The target is SirA, the sporulation inhibitor of replication protein from Sinobaca.

Target sequence: MEDVKMIEEEHLQTADRYLLTELLVNTMEQDRSFFLEKTMKLGHFYQELFDVLILRIKQDLHDIKLSLKQQDIRLARSDEAYPGFIVYDIYCCGRHERLHLLKLNMKKRISELLRYYLLDDTSFFDIYYAFK

Starting antibody Fv, with heavy (H:) and light (L:) chains each numbered sequentially: VH: QVQLQQSGPGLVKPSQTLSLTCAISGDSITSTNVLWNWIRQSPSRGLEWLGRILYQNTWINDYALSVKSRITINPDTSKNQFSLQLNSVTPEDTAVYYCARLYRSFTSEEIIWGQGTLVTVSS VL: DIQMTQSPSSLSASVGDRVTITCRASQTIELNLAWYQQKPGKAPKLLIYAASVLQSGVPSRFSGSGSGTDFTLTISSLQPEDFATYYCQQSYEGYTFGQGTKVEIK

Folding the sequences together gives this model.
Amino acid sequence: MEDVKMIEEEHLQTADRYLLTELLVNTMEQDRSFFLEKTMKLGHFYQELFDVLILRIKQDLHDIKLSLKQQDIRLARSDEAYPGFIVYDIYCCGRHERLHLLKLNMKKRISELLRYYLLDDTSFFDIYYAFK
Amino acid sequence: QVQLQQSGPGLVKPSQTLSLTCAISGDSITSTNVLWNWIRQSPSRGLEWLGRILYQNTWINDYALSVKSRITINPDTSKNQFSLQLNSVTPEDTAVYYCARLYRSFTSEEIIWGQGTLVTVSS
Amino acid sequence: DIQMTQSPSSLSASVGDRVTITCRASQTIELNLAWYQQKPGKAPKLLIYAASVLQSGVPSRFSGSGSGTDFTLTISSLQPEDFATYYCQQSYEGYTFGQGTKVEIK
């Protein structure tokens, strides 16, 4: 008798980490130009610090992409509109799952992930990826 | 006080497998922000990165294209060690082999090297 | 693989000289560039990461600059302990070292 298999927690966490880290990078790159459009006295310096921070996050994103490839995880953003949500399809191990991610929670979650990169605050991992 | 201690044979015959082990003290192999590397150096080829592993919910590996078909790097979490296996060696694989711990965060970067192991590939 | 080309391959200099070593990547690596110093019989020592950030404990006479494909290591006033081989290393995709630049006493 064949067992019905769901996508394992480990694979779902890798997909989730990818989506959040990619969103964080894209958000930071959009915000980056803001430092130059105002009369900030140290705007160029803030942009330089921001660039080093983005560099570090992109290094992690590269490793997360390698993890997706090695685990044969495929992600696609759904065309289906669902107000207030981001919808993704996850394919792994011959299985498929659809995720409805509340946009408000995503903003909170990328802010928590940013605290990890900026402040070495590991609470993001304790909250969302704890294995106890 | 992180230290890396290498072990393994210094002489390997052509076509055999080169096998080295790196033991870690003062840190965990699953530590966040840490990459575990193998790097070699020879007079003819200089410094050459071979590959690395890191832990992010699962083990991630990345191998240099030049050795990708022959290399394996494995963690051993119970012994807090990681290994290098390089198959089908030739005299061109003769080098000093280093394991290295690379730590990266926003504010700092640090590398710690093992003591190095000369591996000679000859008949 | 991303190729890293250093120039020059070797140079001779006197104590007090300003030394400049360049490194070129075969494609953009953004700021993913490190500089290492190696003395005979020892493992390489990290001097600079992220193209320009000086590693803790490294003297301020060392500096790095550049982004994208062209990078420079500068030693503003060469000291006796600076005679060594210097390597650049990219970390954008895997790691690739340059061939090295040997700085010798003249």
């Amino acid at each position: 008798m064949e067992d019905v298999k769901m996508i394992e927690e480990e694979h779902l966490q890798t997909a989730d980490r990818y989506l959040l880290t990619e969103l964080l990078v894209n958000t930071m790159e959009q915000d980056r130009s803001f430092f130059l459009e105002k009369t900030m006295k140290l705007g160029h310096f803030y942009q330089e610090l921001f660039d080093v921070l983005i560099l570090r996050i992109k290094q992690d994103l590269h490793d997360i992409k390698l993890s997706l490839k090695q685990q044969d995880i495929r992600l696609a953003r759904s065309d289906e509109a669902y107000p207030g949500f981001i919808v993704y399809d996850i394919y792994c191990c011959g299985r498929h799952e659809r995720l409805h991610l509340l946009k408000l929670n995503m903003k909170k979650r990328i802010s928590e992930l940013l605290r990890y990169y900026l402040l070495d605050d590991t609470s993001f991992f304790d909250i969302y990826y704890a294995f106890k | 006080q992180v230290q890396l201690q290498q072990s393994g044979p210094g002489l390997v015959k052509p076509s055999q497998t080169l096998s080295l082990t790196c033991a870690i003290s003062g840190d965990s192999i699953t530590s966040t922000n840490v990459l575990w590397n193998w790097i070699r150096q020879s007079p003819s080829r200089g410094l050459e990165w071979l590959g690395r592993i890191l832990y992010q919910n699962t083990w991630i590996n990345d191998y240099a294209l030049s050795v990708k078909s022959r290399i394996t790097i494995n963690p051993d979490t119970s012994k807090n060690q990681f290994s290098l296996q390089l198959n089908s060696v030739t005299p061109e694989d003769t080098a000093v082999y280093y394991c290295a711990r690379l730590y990266r965060s926003f504010t700092s970067e640090e590398i710690i090297w093992g003591q190095g192991t000369l591996v000679t590939v000859s008949s | 693989d991303i190729q890293m080309t250093q120039s020059p391959s070797s140079l001779s200099a006197s104590v007090g000289d300003r030394v400049t070593i360049t490194c070129r990547a075969s494609q953009t690596i953004e700021l993913n560039l490190a500089w290492y110093q190696q003395k005979p019989g020892k493992a390489p020592k990290l001097l600079i990461y992220a193209a320009s950030v000086l590693q803790s404990g490294v003297p301020s006479r060392f500096s790095g600059s550049g982004s994208g494909t062209d990078f420079t290591l500068t030693i503003s006033s060469l000291q006796p302990e600076d005679f060594a081989t210097y390597y650049c290393q990219q970390s954008y995709e895997g790691y690739t070292f340059g061939q090295g630049t040997k700085v010798e006493i003249k």

Nothing here is measured in the lab: the structures are computed, and every effect is judged from a prediction of the interface.

## Candidate 1

H:Q56G and H:I60Y in CDR-H2, together with L:N32Y in CDR-L1, are predicted to destabilize the complex severely. In the starting design, H:Ile60 rests against the target's Asp63 and Ser67, while H:Gln56 only grazes that helix. L:Asn32 lies against target Leu55 and hydrogen-bonds to Gln59 (residues without a prefix are always the target's). The variant cannot be placed reliably, so its contacts are unknown. Either tyrosine may be too bulky, but this candidate cannot separate the three mutations.

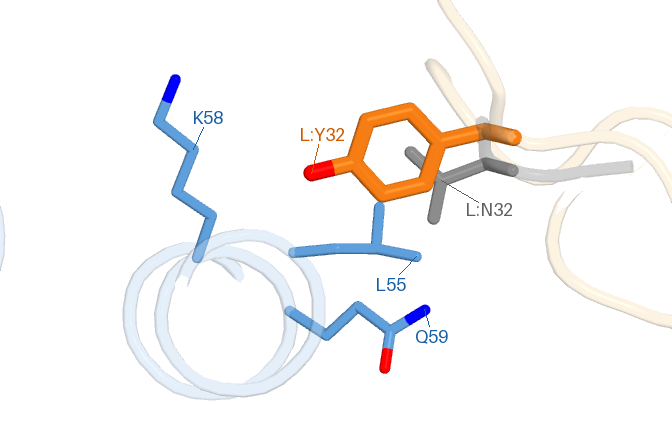
L:N32Y overlaid on the earlier pose near Leu55, Lys58 and Gln59, with the old side chain gray, the new one orange and target residues blue. Each close-up shows one of several predicted models, with close polar atoms joined by dashes; the text follows the consensus of the predictions, so the two can differ.

## Candidate 2

L:V53I, in CDR-L2, leaves predicted stability about the same. The valine makes no lasting contact, whereas isoleucine, one carbon larger, reaches target Val52. A hydrogen bond also appears between H:Asn57 and Gln13. The hydrophobic pairing is chemically reasonable but brings no clear gain, and the starting design remains the running best.

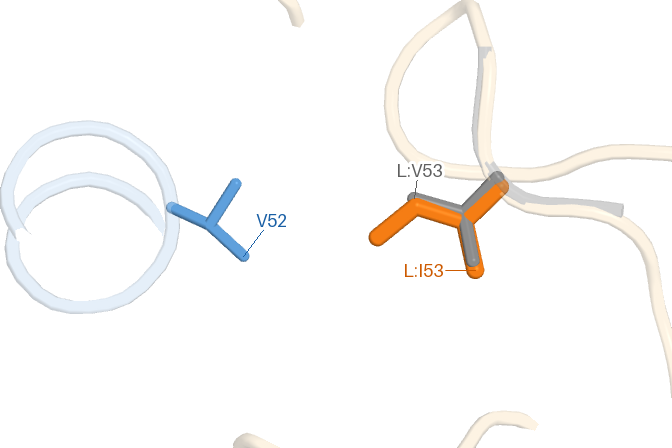
L:V53I with target Val52.

## Candidate 3

Combining H:N61F in CDR-H2 with H:S105K and H:I111V in CDR-H3 is predicted to stabilize the complex. H:Ser105 only brushes Arg56 and Asp120, but the long, positive lysine lies along Asp120 and forms a salt bridge with it. H:Phe61 keeps the hydrogen bond to Gln70, which uses the binder's backbone, and position 111 stays clear of the target. Elsewhere, H:Ile60 gains contact with Leu66 and H:Thr107 with Val52. The salt bridge is a plausible source of the gain, though it is not tested alone. All three mutations enter the running best.

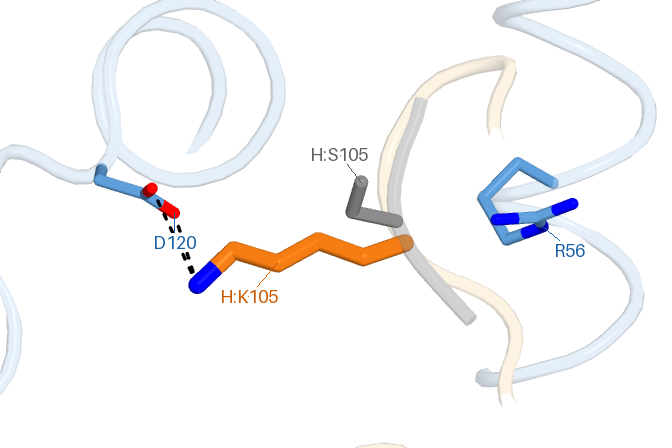
H:S105K with target Arg56 and Asp120.

## Candidate 4

H:F106Y, in CDR-H3, is predicted to destabilize the complex. Both rings sit against Leu53 and Leu118, and both residues keep a backbone hydrogen bond to Arg56, so the contacts do not explain the loss. One possibility is that the added hydroxyl fits poorly among the leucines. Phenylalanine stays.

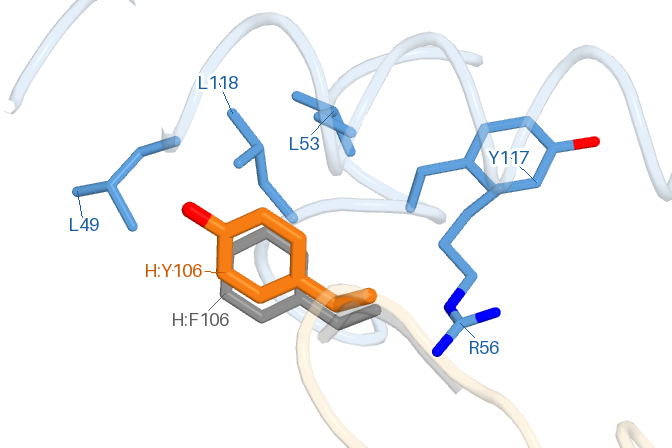
H:F106Y among target Leu49, Leu53, Arg56, Tyr117 and Leu118.

## Candidate 5

The prediction for H:T32S in CDR-H1, H:I60Y and H:K105G is strong destabilization. H:Thr32 has no regular target partner, but H:Ile60 covers Asp63, Leu66 and Ser67, and H:Lys105 pairs with Asp120. No dependable binding geometry emerges for the variant. Glycine cannot make the salt bridge and may loosen CDR-H3, while tyrosine may crowd the helix. H:I60Y has now appeared in two large losses, both times with other mutations, so it is suspect without being proven responsible.

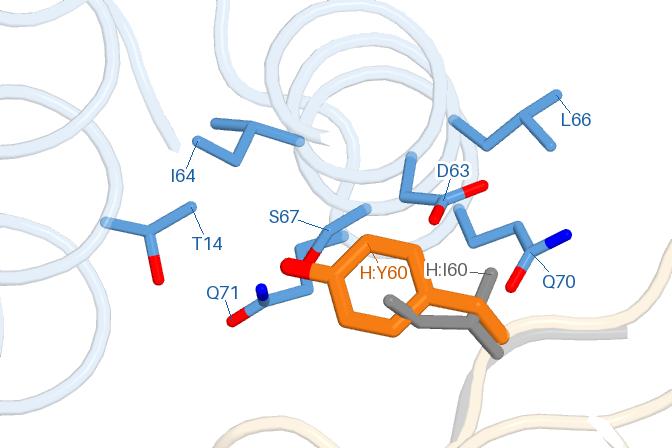
H:I60Y overlaid on the earlier pose, with target residues including Asp63, Leu66, Ser67 and Gln70.

## Candidate 6

H:Q56A and H:W59F in CDR-H2, with L:S91P in CDR-L3, are predicted to destabilize the complex sharply. The original residues touch the target only lightly: H:Gln56 at Asp63 and Ile64, H:Trp59 at Gln70, and L:Ser91 at Gln59. Such marginal contacts do not account for a variant whose placement becomes uncertain altogether. Loop shape may be the cause, since proline restricts the backbone and a tryptophan can support the surrounding fold. The running best is unchanged.

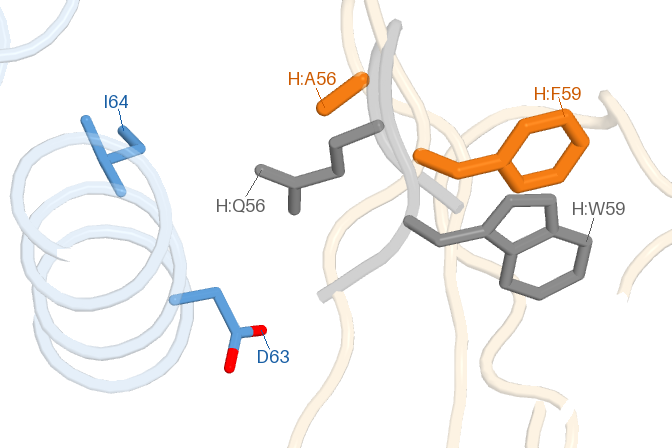
H:Q56A and H:W59F with target Asp63 and Ile64.

## Candidate 7

With H:N33D in CDR-H1, H:L54E in CDR-H2 and L:S52Q in CDR-L2, the complex is predicted to be greatly destabilized. In the running best, H:Leu54 leans on Asp63, H:Asn33 skims Tyr116, and L:Ser52 makes no steady contact. The variant has no trustworthy docked arrangement. Glutamate at H:54 would put a negative charge beside Asp63, and the aspartate adds another to the binding face. Repulsion is a reasonable inference, though none of these mutations is isolated and none is kept.

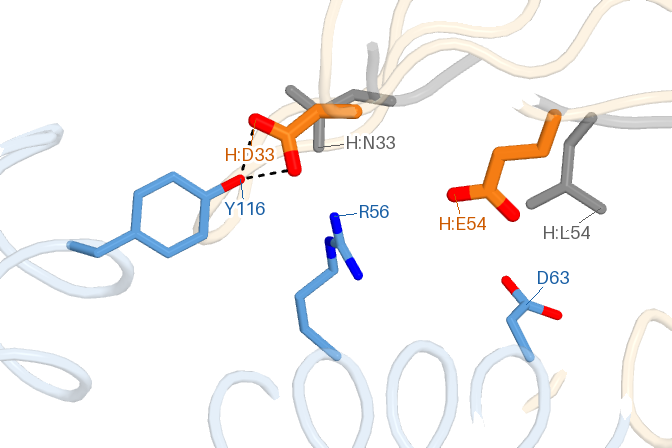
H:N33D and H:L54E with target Arg56, Asp63 and Tyr116.

## Candidate 8

L:N32Y on its own is predicted to destabilize the complex severely. The compact asparagine sits against Leu55, and with tyrosine in its place the antibody no longer settles convincingly on the target. The likely reason is too little room for a large ring against this helix. This mutation could be enough to explain candidate 1, which therefore says little about its two heavy-chain changes. L:Asn32 stays.

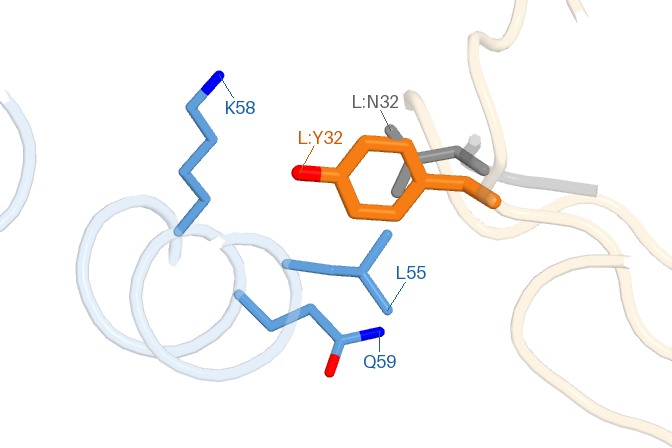
L:N32Y with target Leu55, Lys58 and Gln59.

## Candidate 9

For H:E109Y, in CDR-H3, predicted stability is essentially unchanged. The glutamate forms a salt bridge with Arg56, while the tyrosine makes no persistent contact. Meanwhile, H:Phe106 takes over the contact with Val52 from H:Thr107. This salt bridge appears dispensable, perhaps because an exposed ion pair gains little over contact with water. The mutation is not carried forward.

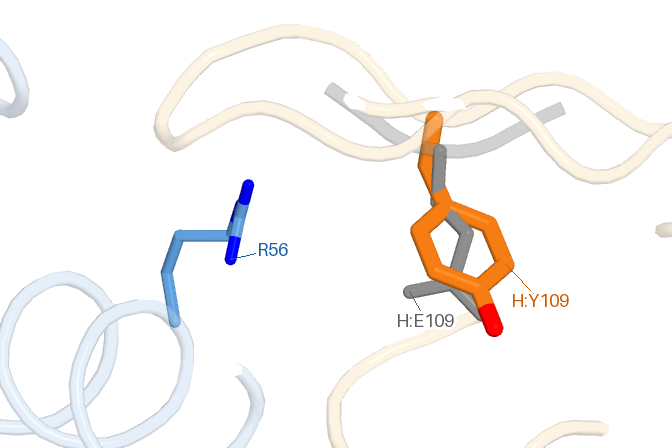
H:E109Y with target Arg56.

## Candidate 10

H:R104D and H:K105Y, neighbors in CDR-H3, bring a large predicted destabilization. H:Arg104 stretches along Arg56 and Gln59 and forms a salt bridge with Asp63, at the price of lying near the positive charge of Arg56. H:Lys105 pairs with Asp120. The variant's position on the target is unresolved. Aspartate might seem a better partner for Arg56, but it is much shorter than arginine and could repel Asp63. The pair also removes both salt bridges at once, so the cost of each is unknown. Both basic residues stay.

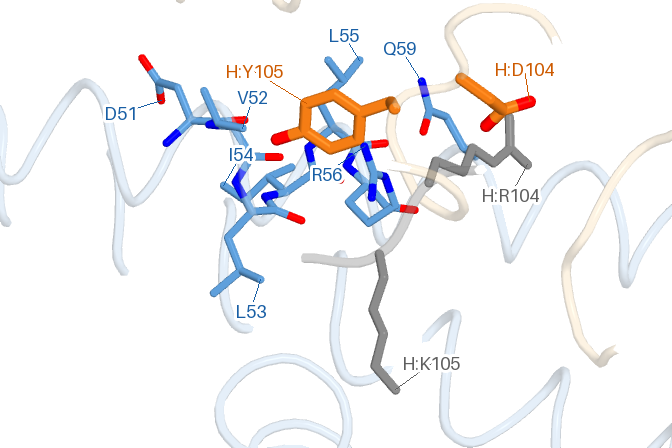
H:R104D and H:K105Y overlaid on the earlier pose, with target residues including Val52, Leu55, Arg56 and Gln59.

## Candidate 11

H:F106H is predicted to be roughly neutral for the complex. Histidine gives up the phenylalanine's contacts with Leu53, Leu118 and Arg56. Instead, it lies against Asp120 and hydrogen-bonds both to that residue and to the backbone of Tyr117. These bonds may offset the lost hydrophobic contact. That reading also fits candidate 4, where tyrosine adds a polar group but finds no new partner for it. The running best keeps phenylalanine.

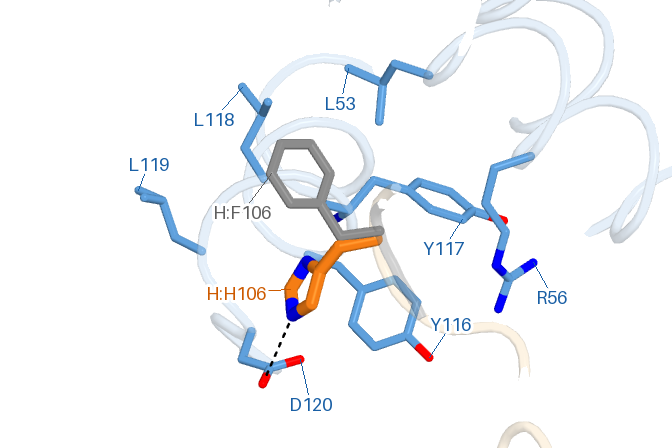
H:F106H with target Leu53, Arg56 and the stretch from Tyr116 to Asp120.

## Candidate 12

H:T107L, in CDR-H3, is predicted to stabilize the complex. The threonine sits against Val52, whereas the leucine makes only glancing contact with Leu49 and Val52, and H:Phe106 now reaches Val52 as well. The gain is therefore hard to attribute to the leucine's own contacts. A nonpolar side chain may suit the edge of this hydrophobic patch, or may help seat the neighboring ring. H:Leu107 joins the running best.

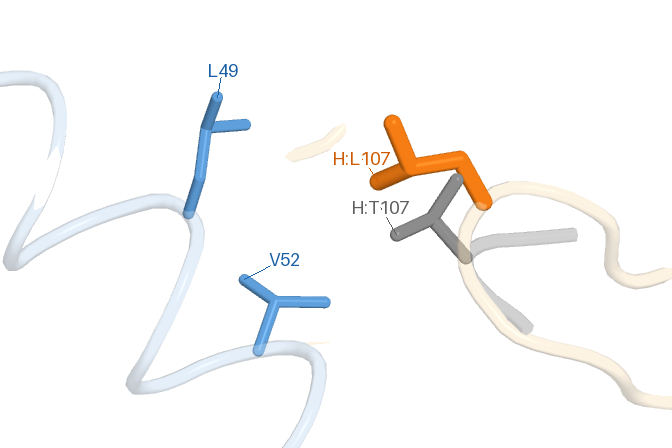
H:T107L with target Leu49 and Val52.

## Candidate 13

Reverting two positions with H:F61N and H:K105S, while adding H:S108Q in CDR-H3, is predicted to destabilize the complex heavily. Position 61 keeps its backbone bond to Gln70. H:Lys105 has a salt bridge with Asp120 and a backbone hydrogen bond to Arg56, but serine only just reaches either. H:Gln108 loses the serine's faint contact with Arg56. A new hydrogen bond from H:Tyr103 to Asp120 evidently does not compensate. The result agrees with an important role for the lysine, although the other two mutations may share the cost. None is retained.

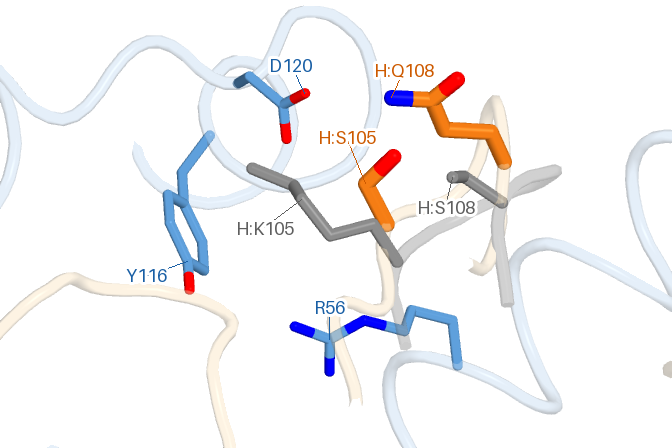
H:K105S and H:S108Q with target Arg56, Tyr116 and Asp120.

## Candidate 14

Together, H:L35D in CDR-H1 and L:V53I are predicted to stabilize the complex. L:Ile53 firms up a slight contact with Val52. H:Leu35 grazes Asp63, while the aspartate makes no sustained target contact. H:Arg104 loses its salt bridge with Asp63, but also its unfavorable closeness to the charge of Arg56. The new aspartate may be drawing that arginine into a different position. L:V53I was neutral in candidate 2, but on a different background, so neither mutation can take sole credit. Both enter the running best.

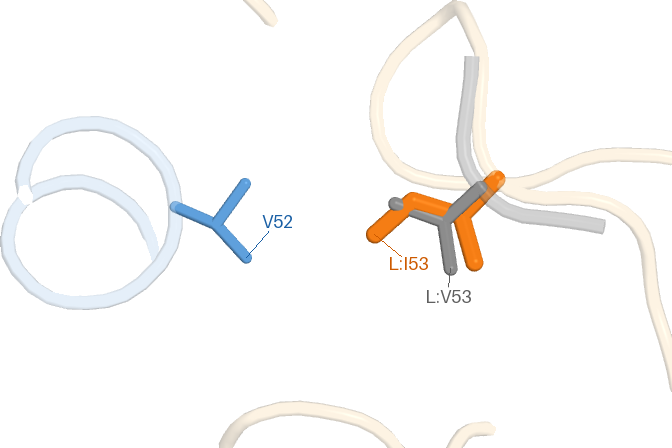
L:V53I beside target Val52.

## Candidate 15

H:T58R, in CDR-H2, makes no appreciable difference to predicted stability. The threonine lies just within reach of Glu10, Ser67 and Gln71. Arginine extends along Glu10 and Gln71 and forms a salt bridge with Glu10. As in candidate 9, an ion pair seems to count for little, possibly because it is exposed at the rim. The mutation is not kept.

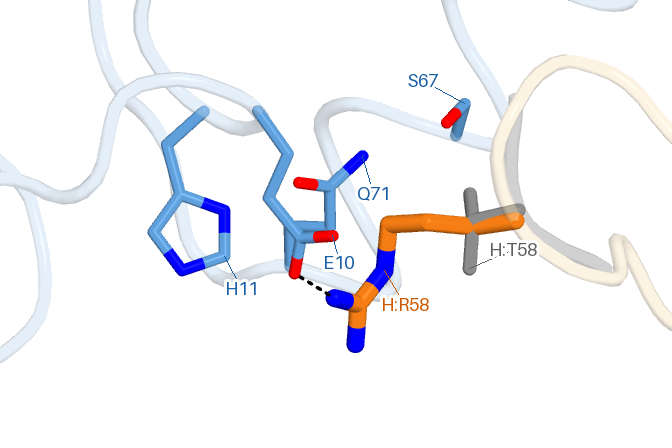
H:T58R with target Glu10, His11, Ser67 and Gln71.

## Overall best design

The best design is candidate 14, which carries H:L35D, H:N61F, H:S105K, H:T107L, H:I111V and L:V53I. Its complex is predicted to be far more stable than the starting one, with a confidently modelled interface.

Final sequence: VH: QVQLQQSGPGLVKPSQTLSLTCAISGDSITSTNVDWNWIRQSPSRGLEWLGRILYQNTWIFDYALSVKSRITINPDTSKNQFSLQLNSVTPEDTAVYYCARLYRKFLSEEVIWGQGTLVTVSS VL: DIQMTQSPSSLSASVGDRVTITCRASQTIELNLAWYQQKPGKAPKLLIYAASILQSGVPSRFSGSGSGTDFTLTISSLQPEDFATYYCQQSYEGYTFGQGTKVEIK

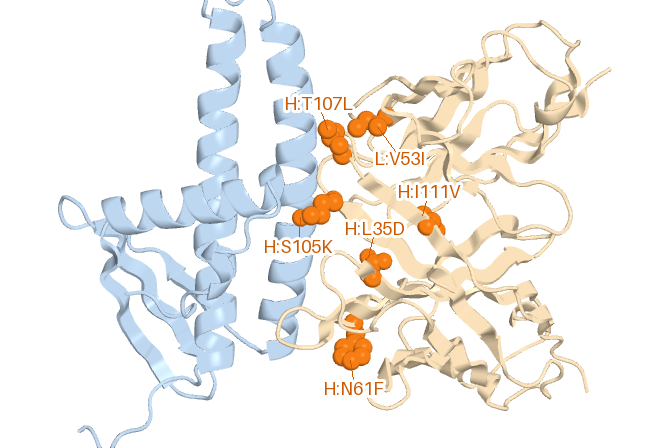
The final complex, with the target pale blue, the binder pale orange and side chains that differ from the start as orange spheres.

## What the predictions favor for SirA

The predictions favor nonpolar side chains around the target's Leu49, Val52, Leu53 and Leu118. Phenylalanine at H:106 covers most of this patch, with leucine at H:107 and isoleucine at L:53 beside it. Histidine is tolerated at H:106, apparently by finding polar partners, but tyrosine is disfavored.

Long, basic side chains suit the neighboring CDR-H3 positions. H:Lys105 pairs with Asp120, and every candidate that replaces it fares much worse, though always with other mutations present. H:Arg104 lies along Arg56 and Gln59 and need not keep its salt bridge with Asp63.

Along the rest of the helix, the favored design uses H:Arg52 to pair with Asp63, aliphatic H:Leu54 and H:Ile60 to cover the stretch from Asp63 to Ser67, and the backbone of H:61 to bond to Gln70. H:Asn33 bonds to Arg56 and Tyr116. On the light chain, L:Glu30 pairs with Lys58, while L:Leu31 and a compact, polar L:Asn32 meet Leu55, the latter also bonding to Gln59.

The clearest thing to avoid is tyrosine at L:32. Tyrosine at H:60, acids at H:33, H:54 or H:104, and proline at L:91 also warrant caution, on the weaker evidence of combined mutations. Salt bridges from H:58 or H:109 bring no clear predicted benefit, so an extra contact alone is not a reason to keep a mutation.